Fitting a nanobody to serine acetyltransferase

This site on serine acetyltransferase from Enterobacterales poses a problem of mixed chemistry. Its strands and loops place oily side chains beside amides and positive charges, so a binder must cover nonpolar surface without leaving buried polar groups unpaired. All structures and binding outcomes here are computed, not measured.

Target sequence: MRTETKYKIYADFFRASRKSGIARLIKSLFQQNYVGFNYIFTLRLHNDFHAKKRNIFERICFRLLVKNLKRLQIKYGIEIPHQASIGEGLLIPHFGGIVIHPNVKIGKNCTILQGVTIGNNLFKSREDVATIGDNVTIAAGAKIVGPVTIGDNVTIGANSVVTSDIEPNCIVAGMPAKIISRKESIVLNTDYLSFDEYQKR

Starting nanobody (VHH): EVQLVESGGGLVQPGGSLRLSCAASGRTSSIFQMGWFRQAPGQEREFVALITWDGSKIDYSDSAKGRFTISRDNAKNTVYLQMNSLKPEDTGVYFCAAQLSLFSAELYWGQGTQVTVSS

Predicted starting complex, target first:
């Protein structure tokens, strides 16, 4: 497994648990309150295998990963495709009704609540969808529509519909989403090691 | 599948008004947004207006702003385009379009209705 993938899994697990280490990680995969992390972990493993040449054993493992990812998608309603570009520290606190377009780009420390949709707008573009910065929280039921840029440290309120670009460091809500506050957004459990610090250990 | 049927086109004098209707049938519960495009002879289809099914977003082209109003009646599965202060440049075939999901590859189209603005 590549060091970049190990780091992403480390950060993802820390976001979900404030814990680290392989033993604690494995234990978490059998707990119901870690369904979101289990999905993210499976997605990260899939992408690591997808990006490299595979021996016969690795091909069998990859087929099992693909099958398990599909099973989790159907069972828990988490549709985040492997093509989506998503930085480290992804947190999914609750499952159900999550649908993410394959062309989405998301920075680090994103939080995605249940019922979130990130998709296209065919009245504007076929394939262009959101580019989302770092430390963004997308609250339950929010929809992000078409080719918009969402800045760093943005919080998108529950059931909001985002159809326009959002500047950094604000809280938006409503249908259509508008800035309701410029207060500092709080993103939990982001005090994990940087990549450089992680590599030195 | 969704079927779209436009109505309300016709001949009108400059400065006049028309109201277009687009009735949707079939899998209408899947519709995310609907809107209008228009096409003059020899030209590409151009965006006119859109409205989301939940009413959260309405958008107009620059040529439509201030003169056209898009609205919806979800009980009738129908979208309206009220066109006021019509100009000869507004002449063309007006197409209703629908997007069923935020992951659709293509719009659904109606057959079009002719609008002619002429003295």
């Amino acid at each position: 497994m590549r060091t970049e993938t190990k780091y992403k899994i480390y950060a993802d697990f820390f976001r979900a648990s404030r814990k680290s280490g392989i033993a604690r990680l494995i234990k978490s995969l059998f707990q119901q309150n870690y369904v979101g992390f289990n999905y993210i972990f499976t997605l990260r493993l899939h992408n690591d295998f997808h990006a490299k040449k595979r021996n016969i054993f690795e091909r069998i493992c990859f087929r099992l990963l693909v099958k398990n990812l599909k099973r989790l998608q159907i069972k828990y309603g988490i549709e985040i495709p492997h093509q989506a570009s998503i930085g480290e520290g992804l947190l999914i606190p609750h499952f159900g009704g999550i649908v993410i377009h394959p062309n989405v780009k998301i920075g680090k420390n994103c939080t995605i609540l249940q019922g979130v949709t990130i998709g296209n707008n065919l009245f504007k573009s076929r394939e262009d969808v959101a580019t989302i910065g770092d430390n963004v929280t997308i609250a339950a039921g929010a929809k992000i529509v078409g080719p918009v840029t969402i800045g760093d440290n943005v919080t998108i309120g529950a059931n909001s519909v985002v159809t326009s670009d959002i500047e950094p460091n604000c809280i938006v809500a409503g249908m259509p989403a508008k800035i309701i506050s410029r207060k500092e957004s709080i993103v939990l459990n982001t005090d994990y090691l940087s990549f450089d610090e992680y590599q030195k250990r | 599948e969704v079927q779209l049927v436009e109505s309300g086109g016709g001949l009108v004098q400059p400065g006049g008004s028309l109201r277009l209707s687009c009735a949707a049938s079939g899998r209408t519960s899947s519709i995310f947004q609907m809107g209008w495009f228009r096409q003059a002879p020899g030209q590409e289809r151009e965006f006119v207006a859109l409205i989301t099914w939940d009413g959260s977003k309405i958008d107009y082209s620059d040529s439509a702003k201030g003169r056209f109003t898009i609205s919806r009646d979800n009980a009738k599965n129908t979208v309206y385009l009220q066109m006021n202060s019509l100009k000869p440049e507004d002449t063309g075939v007006y197409f209703c379009a629908a997007q069923l999901s935020l992951f659709s590859a293509e719009l659904y189209w109606g057959q079009g209705t002719q609008v002619t603005v002429s003295s």

Numbering is sequential along each chain, not by an antibody scheme. Each trial changes the parent, the best nanobody so far, and is compared with it. Several changes come at once, so their separate roles can only be inferred.

Problem 1. What follows from K57P in CDR2 and A105E in CDR3?

Solution. There is a large predicted gain, and both changes enter the parent. K57 lay against target T163, whereas P57 only grazes target P176. Position 105 keeps its backbone hydrogen bond to target R126, and binder F32 gains contact with target K143. Proline may stiffen CDR2 and glutamate may suit the positive surroundings, but the contacts hardly explain so large a gain.

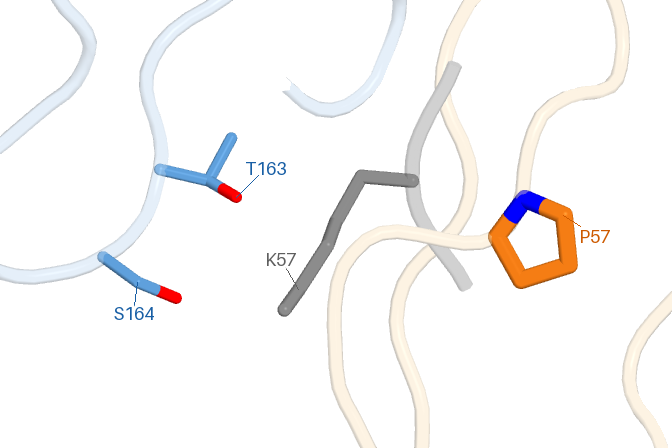
K57P near target T163 and S164, with the old side chain gray, the new one orange and target residues blue. Here and below, any dashes link polar atoms that lie close in one sampled model; only those that persist from model to model count as bonds in the text.

Problem 2. How does the nanobody fare with A97D and F103E in CDR3?

Solution. Predicted binding is greatly reduced. In the parent, A97 rests against target F123, and F103 covers target V99, I100, H101 and T117. The variant has no reliable placement, plausibly because carboxylates are costly to bury against largely nonpolar surfaces.

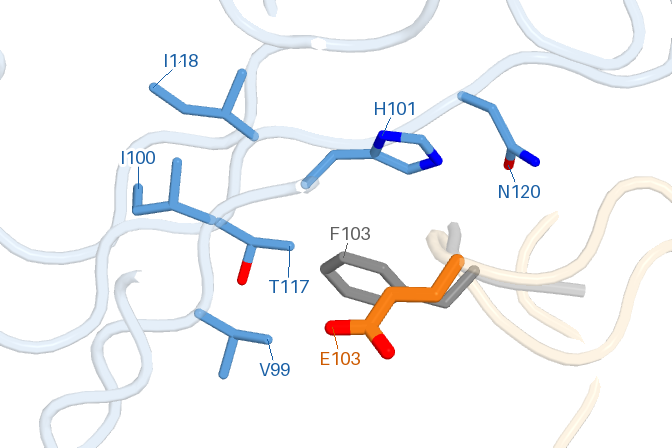
F103E overlaid on the parent's pose, by target V99, I100, H101 and T117.

Problem 3. What happens with F32Y in CDR1 and A97V in CDR3?

Solution. This variant ranks far lower, with no dependable binding mode. Binder F32 lay against target K143 and V145, and A97 against target F123. Adding a hydroxyl to one and branching to the other may overfill close-fitting spaces.

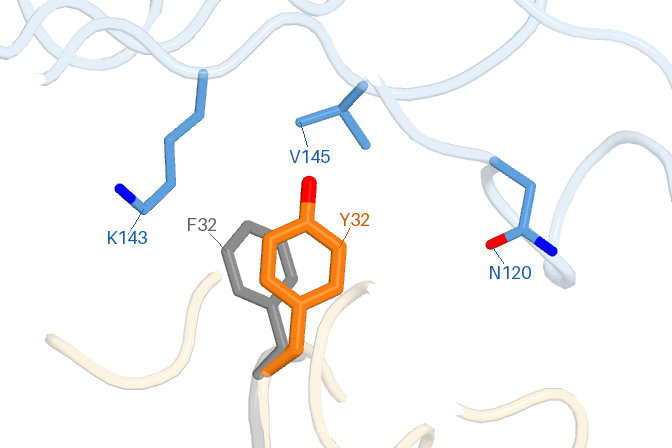
F32Y on the parent's pose, beside target K143 and V145.

Problem 4. What is the effect of D59G in CDR2 with L102K in CDR3?

Solution. The predicted loss is large, and the complex becomes uncertain. Binder D59 formed a salt bridge with target K124, which glycine cannot do. Binder L102 covered target T117, G119 and V145 while pairing backbones with target N120. Lysine would bring a charge onto that uncharged patch.

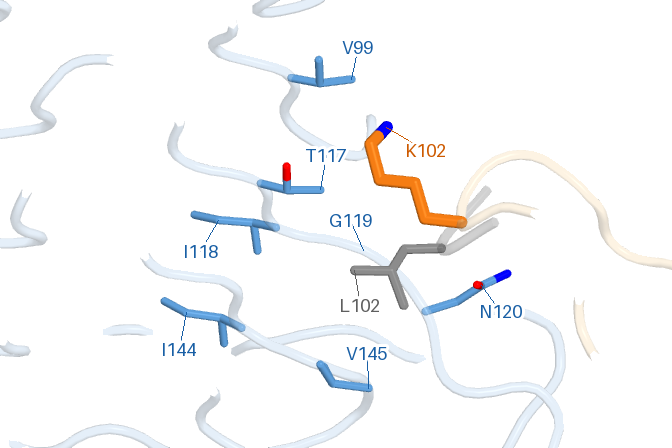
L102K superimposed on the parent's pose, near target T117, G119, N120 and V145.

Problem 5. Where do Q33D in CDR1 and S101G in CDR3 leave the design?

Solution. It is a much poorer predicted binder and has no well-defined position. Binder Q33 hydrogen-bonded to target N121 and leaned on target F123, while S101 only brushed target N120. The shorter, charged aspartate beside an aromatic ring is the likelier problem.

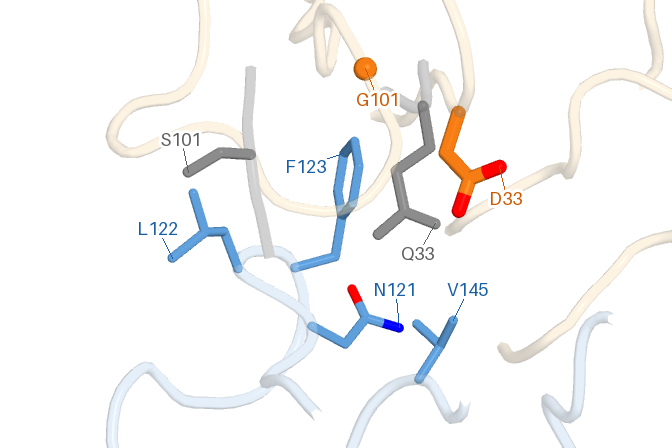
Q33D and S101G with target N121, L122, F123 and V145.

Problem 6. What comes of D54P and S56Y in CDR2, together with F103R in CDR3?

Solution. Predicted binding is weaker. P54 loses the aspartate's faint contact with target M175, and Y56 still touches M175 but lacks the serine's hydrogen bond to its backbone. R103 forms a salt bridge with target E79 and retains target V99, giving up target I100, H101 and T117. The new charge pair apparently does not repay the combined losses.

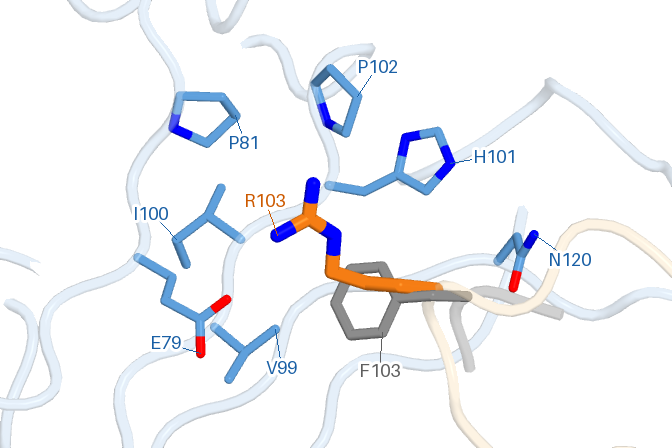
F103R among target E79, V99, I100 and H101.

Problem 7. How do G35W in CDR1 and A97I and L107F in CDR3 affect the ranking?

Solution. The design ranks much lower, and no convincing complex emerges. All three original residues border target F123: G35 lightly, A97 closely, and L107 while also touching target L122. The replacements are nonpolar but larger, so they probably crowd the space the ring occupies.

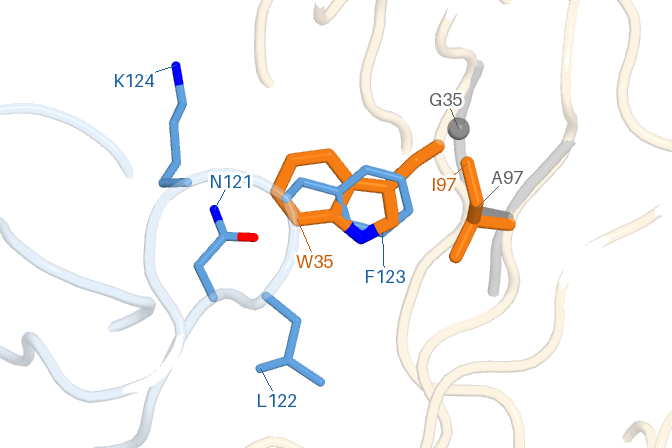
G35W and A97I laid onto the parent's pose, near target L122 and F123.

Problem 8. What results from F32R in CDR1 and L102I in CDR3?

Solution. Predicted binding is far weaker, with the placement unresolved. Binder F32 and L102 both contacted target V145. Arginine would put a positive charge near target K143, while isoleucine branches nearer the backbone and might disturb the pairing with target N120.

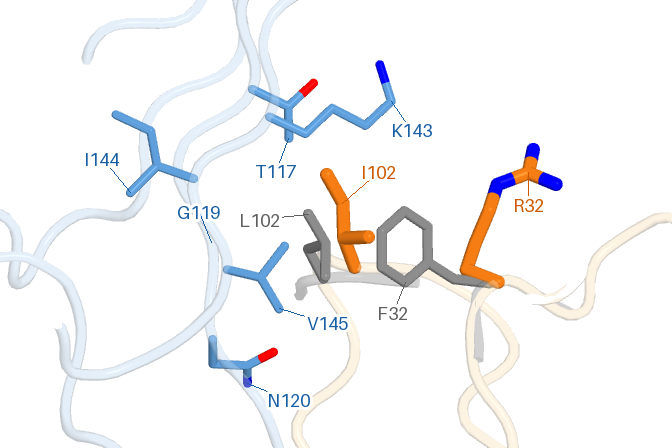
L102I and F32R on the parent's pose, beside target N120, K143 and V145.

Problem 9. What happens with T52V in CDR2 plus Q99L and E106I in CDR3?

Solution. A large predicted loss follows, leaving no trustworthy arrangement. Binder T52 hardly reached target V161, but Q99 hydrogen-bonded to target N120 and the backbone of target L122, and E106 formed a salt bridge with target R126. Hydrocarbon side chains can replace none of these polar bonds.

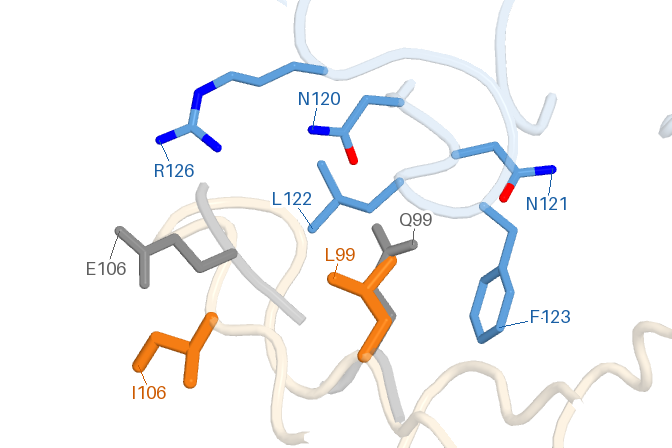
Q99L and E106I overlaid on the parent's pose, by target N120, L122 and R126.

Problem 10. How does the design respond to Q33M in CDR1 and F103M in CDR3?

Solution. Predicted binding is improved, and both changes carry forward. M33 gives up glutamine's hydrogen bond to target N121 but fits against target N121, F123 and V145. M103 keeps target V99, I100 and H101 while losing target T117, and binder L102 now reaches target K143. Flexible, nonpolar methionine may mould well to these surfaces, though neither change can be credited alone.

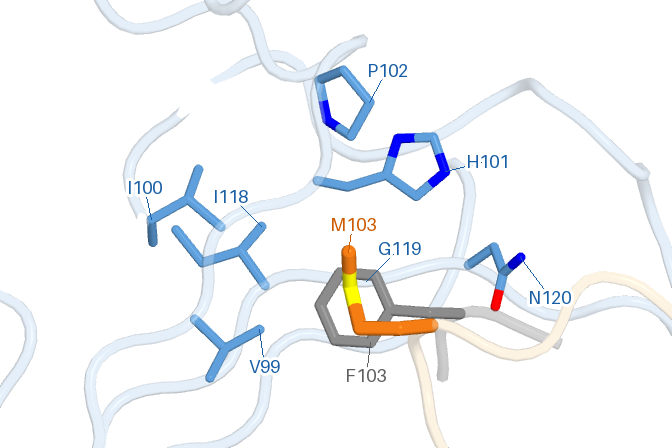
F103M beside target V99, I100, H101 and P102.

Problem 11. What follows from M33Q in CDR1 with Q99V and E106Q in CDR3?

Solution. The variant ranks well below the parent and cannot be placed with confidence. Position 33 loses the methionine that reached target V145. Valine cannot reproduce Q99's hydrogen bonds to target N120 and L122, and neutral Q106 cannot form the salt bridge with target R126. Earlier parents accommodated Q33, so suspicion falls mainly on CDR3.

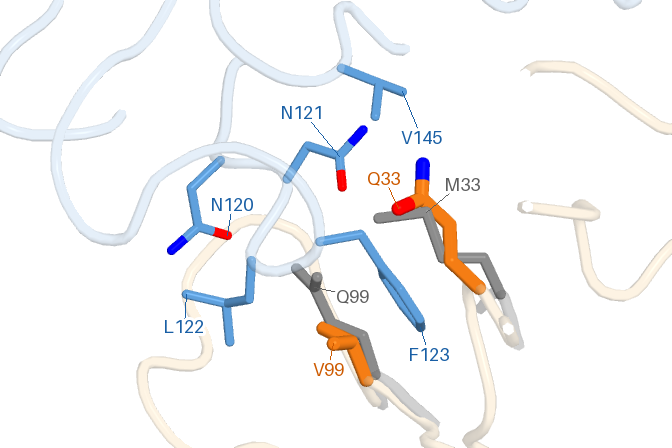
M33Q and Q99V on the parent's pose, near target N120, L122, F123 and V145.

Problem 12. What do F32S and M33G in CDR1 and L50K in CDR2 do?

Solution. They make a far poorer predicted binder. S32 no longer holds target K143 or V145, and G33 merely skims target F123. K50 stays against F123, as leucine did, and adds a hydrogen bond to target N121. Elsewhere, binder P57 gains target V161 and P176, while binder I58 and L102 lose target T163 and K143, respectively. The stripped CDR1 packing probably outweighs the additions.

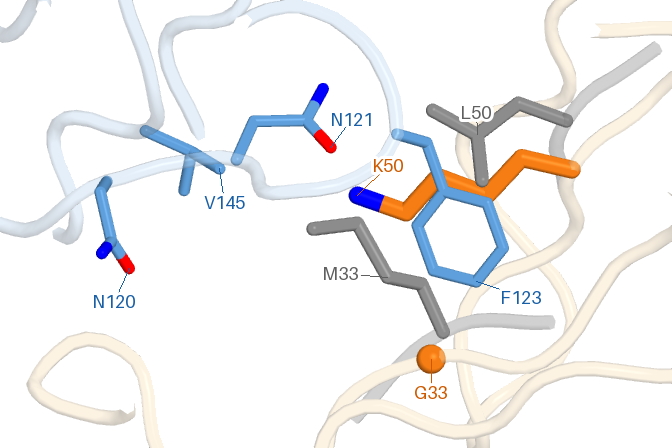
L50K and M33G beside target N121, F123 and V145.

Problem 13. How do M33H in CDR1 and Q99Y in CDR3 compare with the parent?

Solution. Predicted binding is sharply reduced, with no settled complex. A rigid, polar histidine may fit poorly where methionine met target N121, F123 and V145. Tyrosine can hydrogen-bond, but is unlikely to match the geometry of Q99's amide at target N120 and L122.

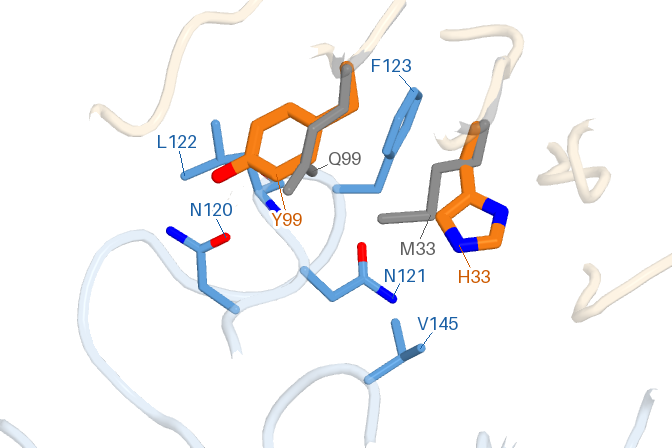
Q99Y and M33H superimposed on the parent's pose, by target N120, N121, L122 and F123.

Problem 14. What is the outcome of A98N, E105D and L107I, all in CDR3?

Solution. The predicted loss is large. Local contacts persist: N98 grazes target F123, D105 keeps the backbone hydrogen bond to target R126, and I107 meets target L122 and F123. However, binder F32 loses target K143 and V145, and binder M33 loses target F123. Small shifts in CDR3 may thus unseat CDR1.

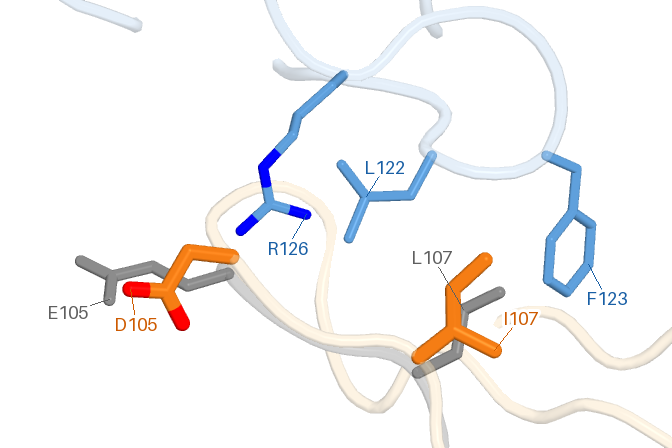
L107I and E105D with target L122, F123 and R126.

Problem 15. What happens with S101G, S104A and E105R, all in CDR3?

Solution. Predicted binding is stronger, and all three join the parent. G101 drops serine's slight contact with target N120, while A104 keeps the backbone hydrogen bond to it. R105 loses the backbone bond to target R126 and only brushes target L122 and R126. Binder L102 and M103 also lose target G119 and I100, respectively. These contacts do not explain the gain, which might reflect a more comfortable loop shape. S101G evidently can be tolerated, pointing further to Q33D in trial 5.

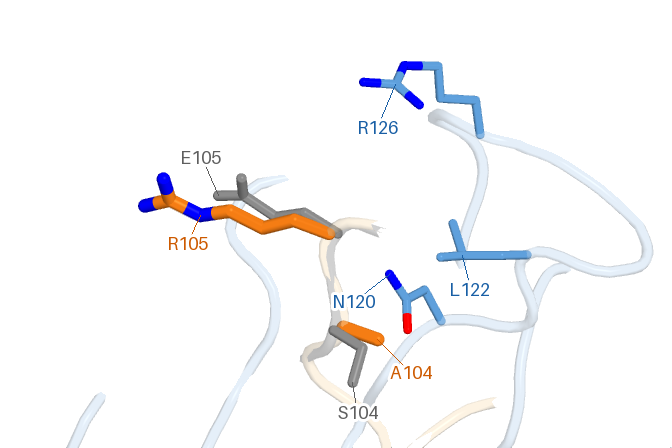
S104A and E105R near target N120, L122 and R126.

Problem 16. Where do D59G in CDR2 and L102G and L107Y in CDR3 lead?

Solution. The design ranks far lower, its orientation undetermined. The glycines remove D59's salt bridge with target K124 and L102's cover over target T117, K143 and V145. Tyrosine adds bulk and a hydroxyl where L107 met target L122 and F123.

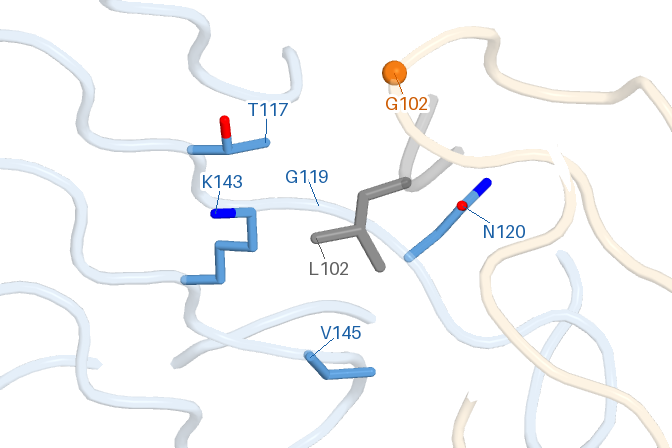
L102G on the parent's pose, beside target T117, N120, K143 and V145.

Problem 17. What about D59N in CDR2 with L102S and L107H in CDR3?

Solution. Predicted binding is much weaker, and no reliable fit appears. Asparagine keeps aspartate's size but lacks the charge that paired with target K124. Serine and histidine put polar groups where the leucines covered target V145, L122 and F123, probably a poor exchange.

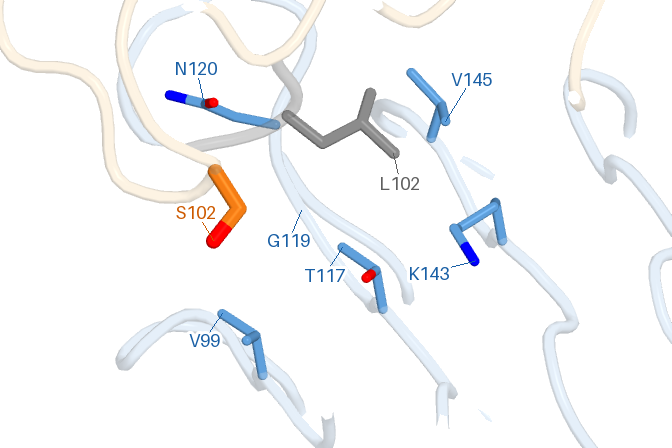
L102S near target T117, N120, K143 and V145.

Problem 18. What is the effect of A97Y and Q99Y in CDR3?

Solution. There is a large predicted loss, without a credible binding mode. Y97 would need far more room than alanine beside target F123, and Y99 removes the amide that bonded to target N120 and L122.

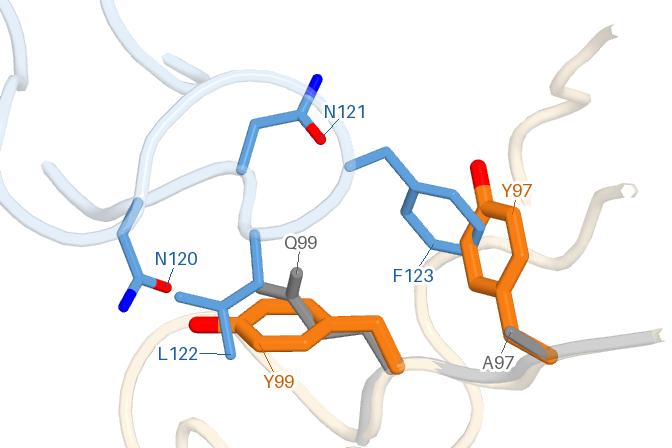
Q99Y and A97Y overlaid on the parent's pose, by target N120, L122 and F123.

The best design is that of trial 15, carrying Q33M, K57P, S101G, F103M, S104A and A105R. It ranks far higher than the start, and its interface is predicted with confidence.

Final sequence: EVQLVESGGGLVQPGGSLRLSCAASGRTSSIFMMGWFRQAPGQEREFVALITWDGSPIDYSDSAKGRFTISRDNAKNTVYLQMNSLKPEDTGVYFCAAQLGLMARELYWGQGTQVTVSS

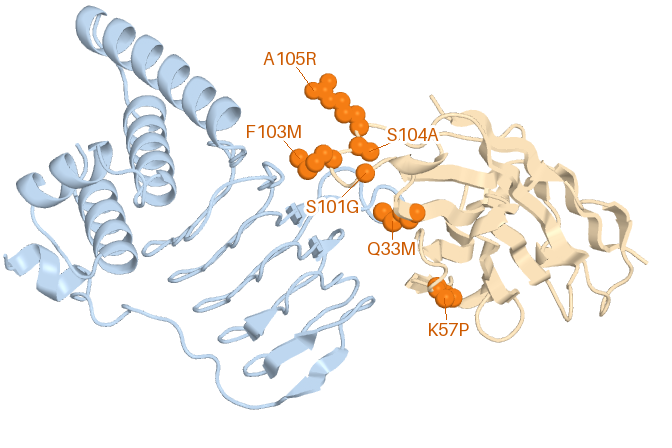
The final complex, with the target pale blue, the binder pale orange and side chains differing from the start as orange spheres.

The predictions favor a close nonpolar enclosure for target F123, built from binder M33, L50, A97, L107 and framework F37 and F47. They also favor binder F32 and L102 over target K143 and V145, and an uncharged, nonpolar residue such as M103 against target V99 and H101. In CDR2, W53 and D54 meet target M175, and I58 meets target T163.

The favored polar contacts are specific: binder Q99's amide with target N120 and L122, the backbones of binder 102 and 104 with target N120, and binder D59's carboxylate with target K124. Binder positions 101, 104 and 105 allow some variation, and target R126 makes no firm contact in the final design.

Every variant that enlarges A97 or replaces F32, D59, Q99, L102 or L107 ranks far lower, though always alongside other changes. On that evidence, the predictions favor avoiding extra bulk around target F123, charges on the nonpolar patches, and loss of the amide at 99 or the acid at 59.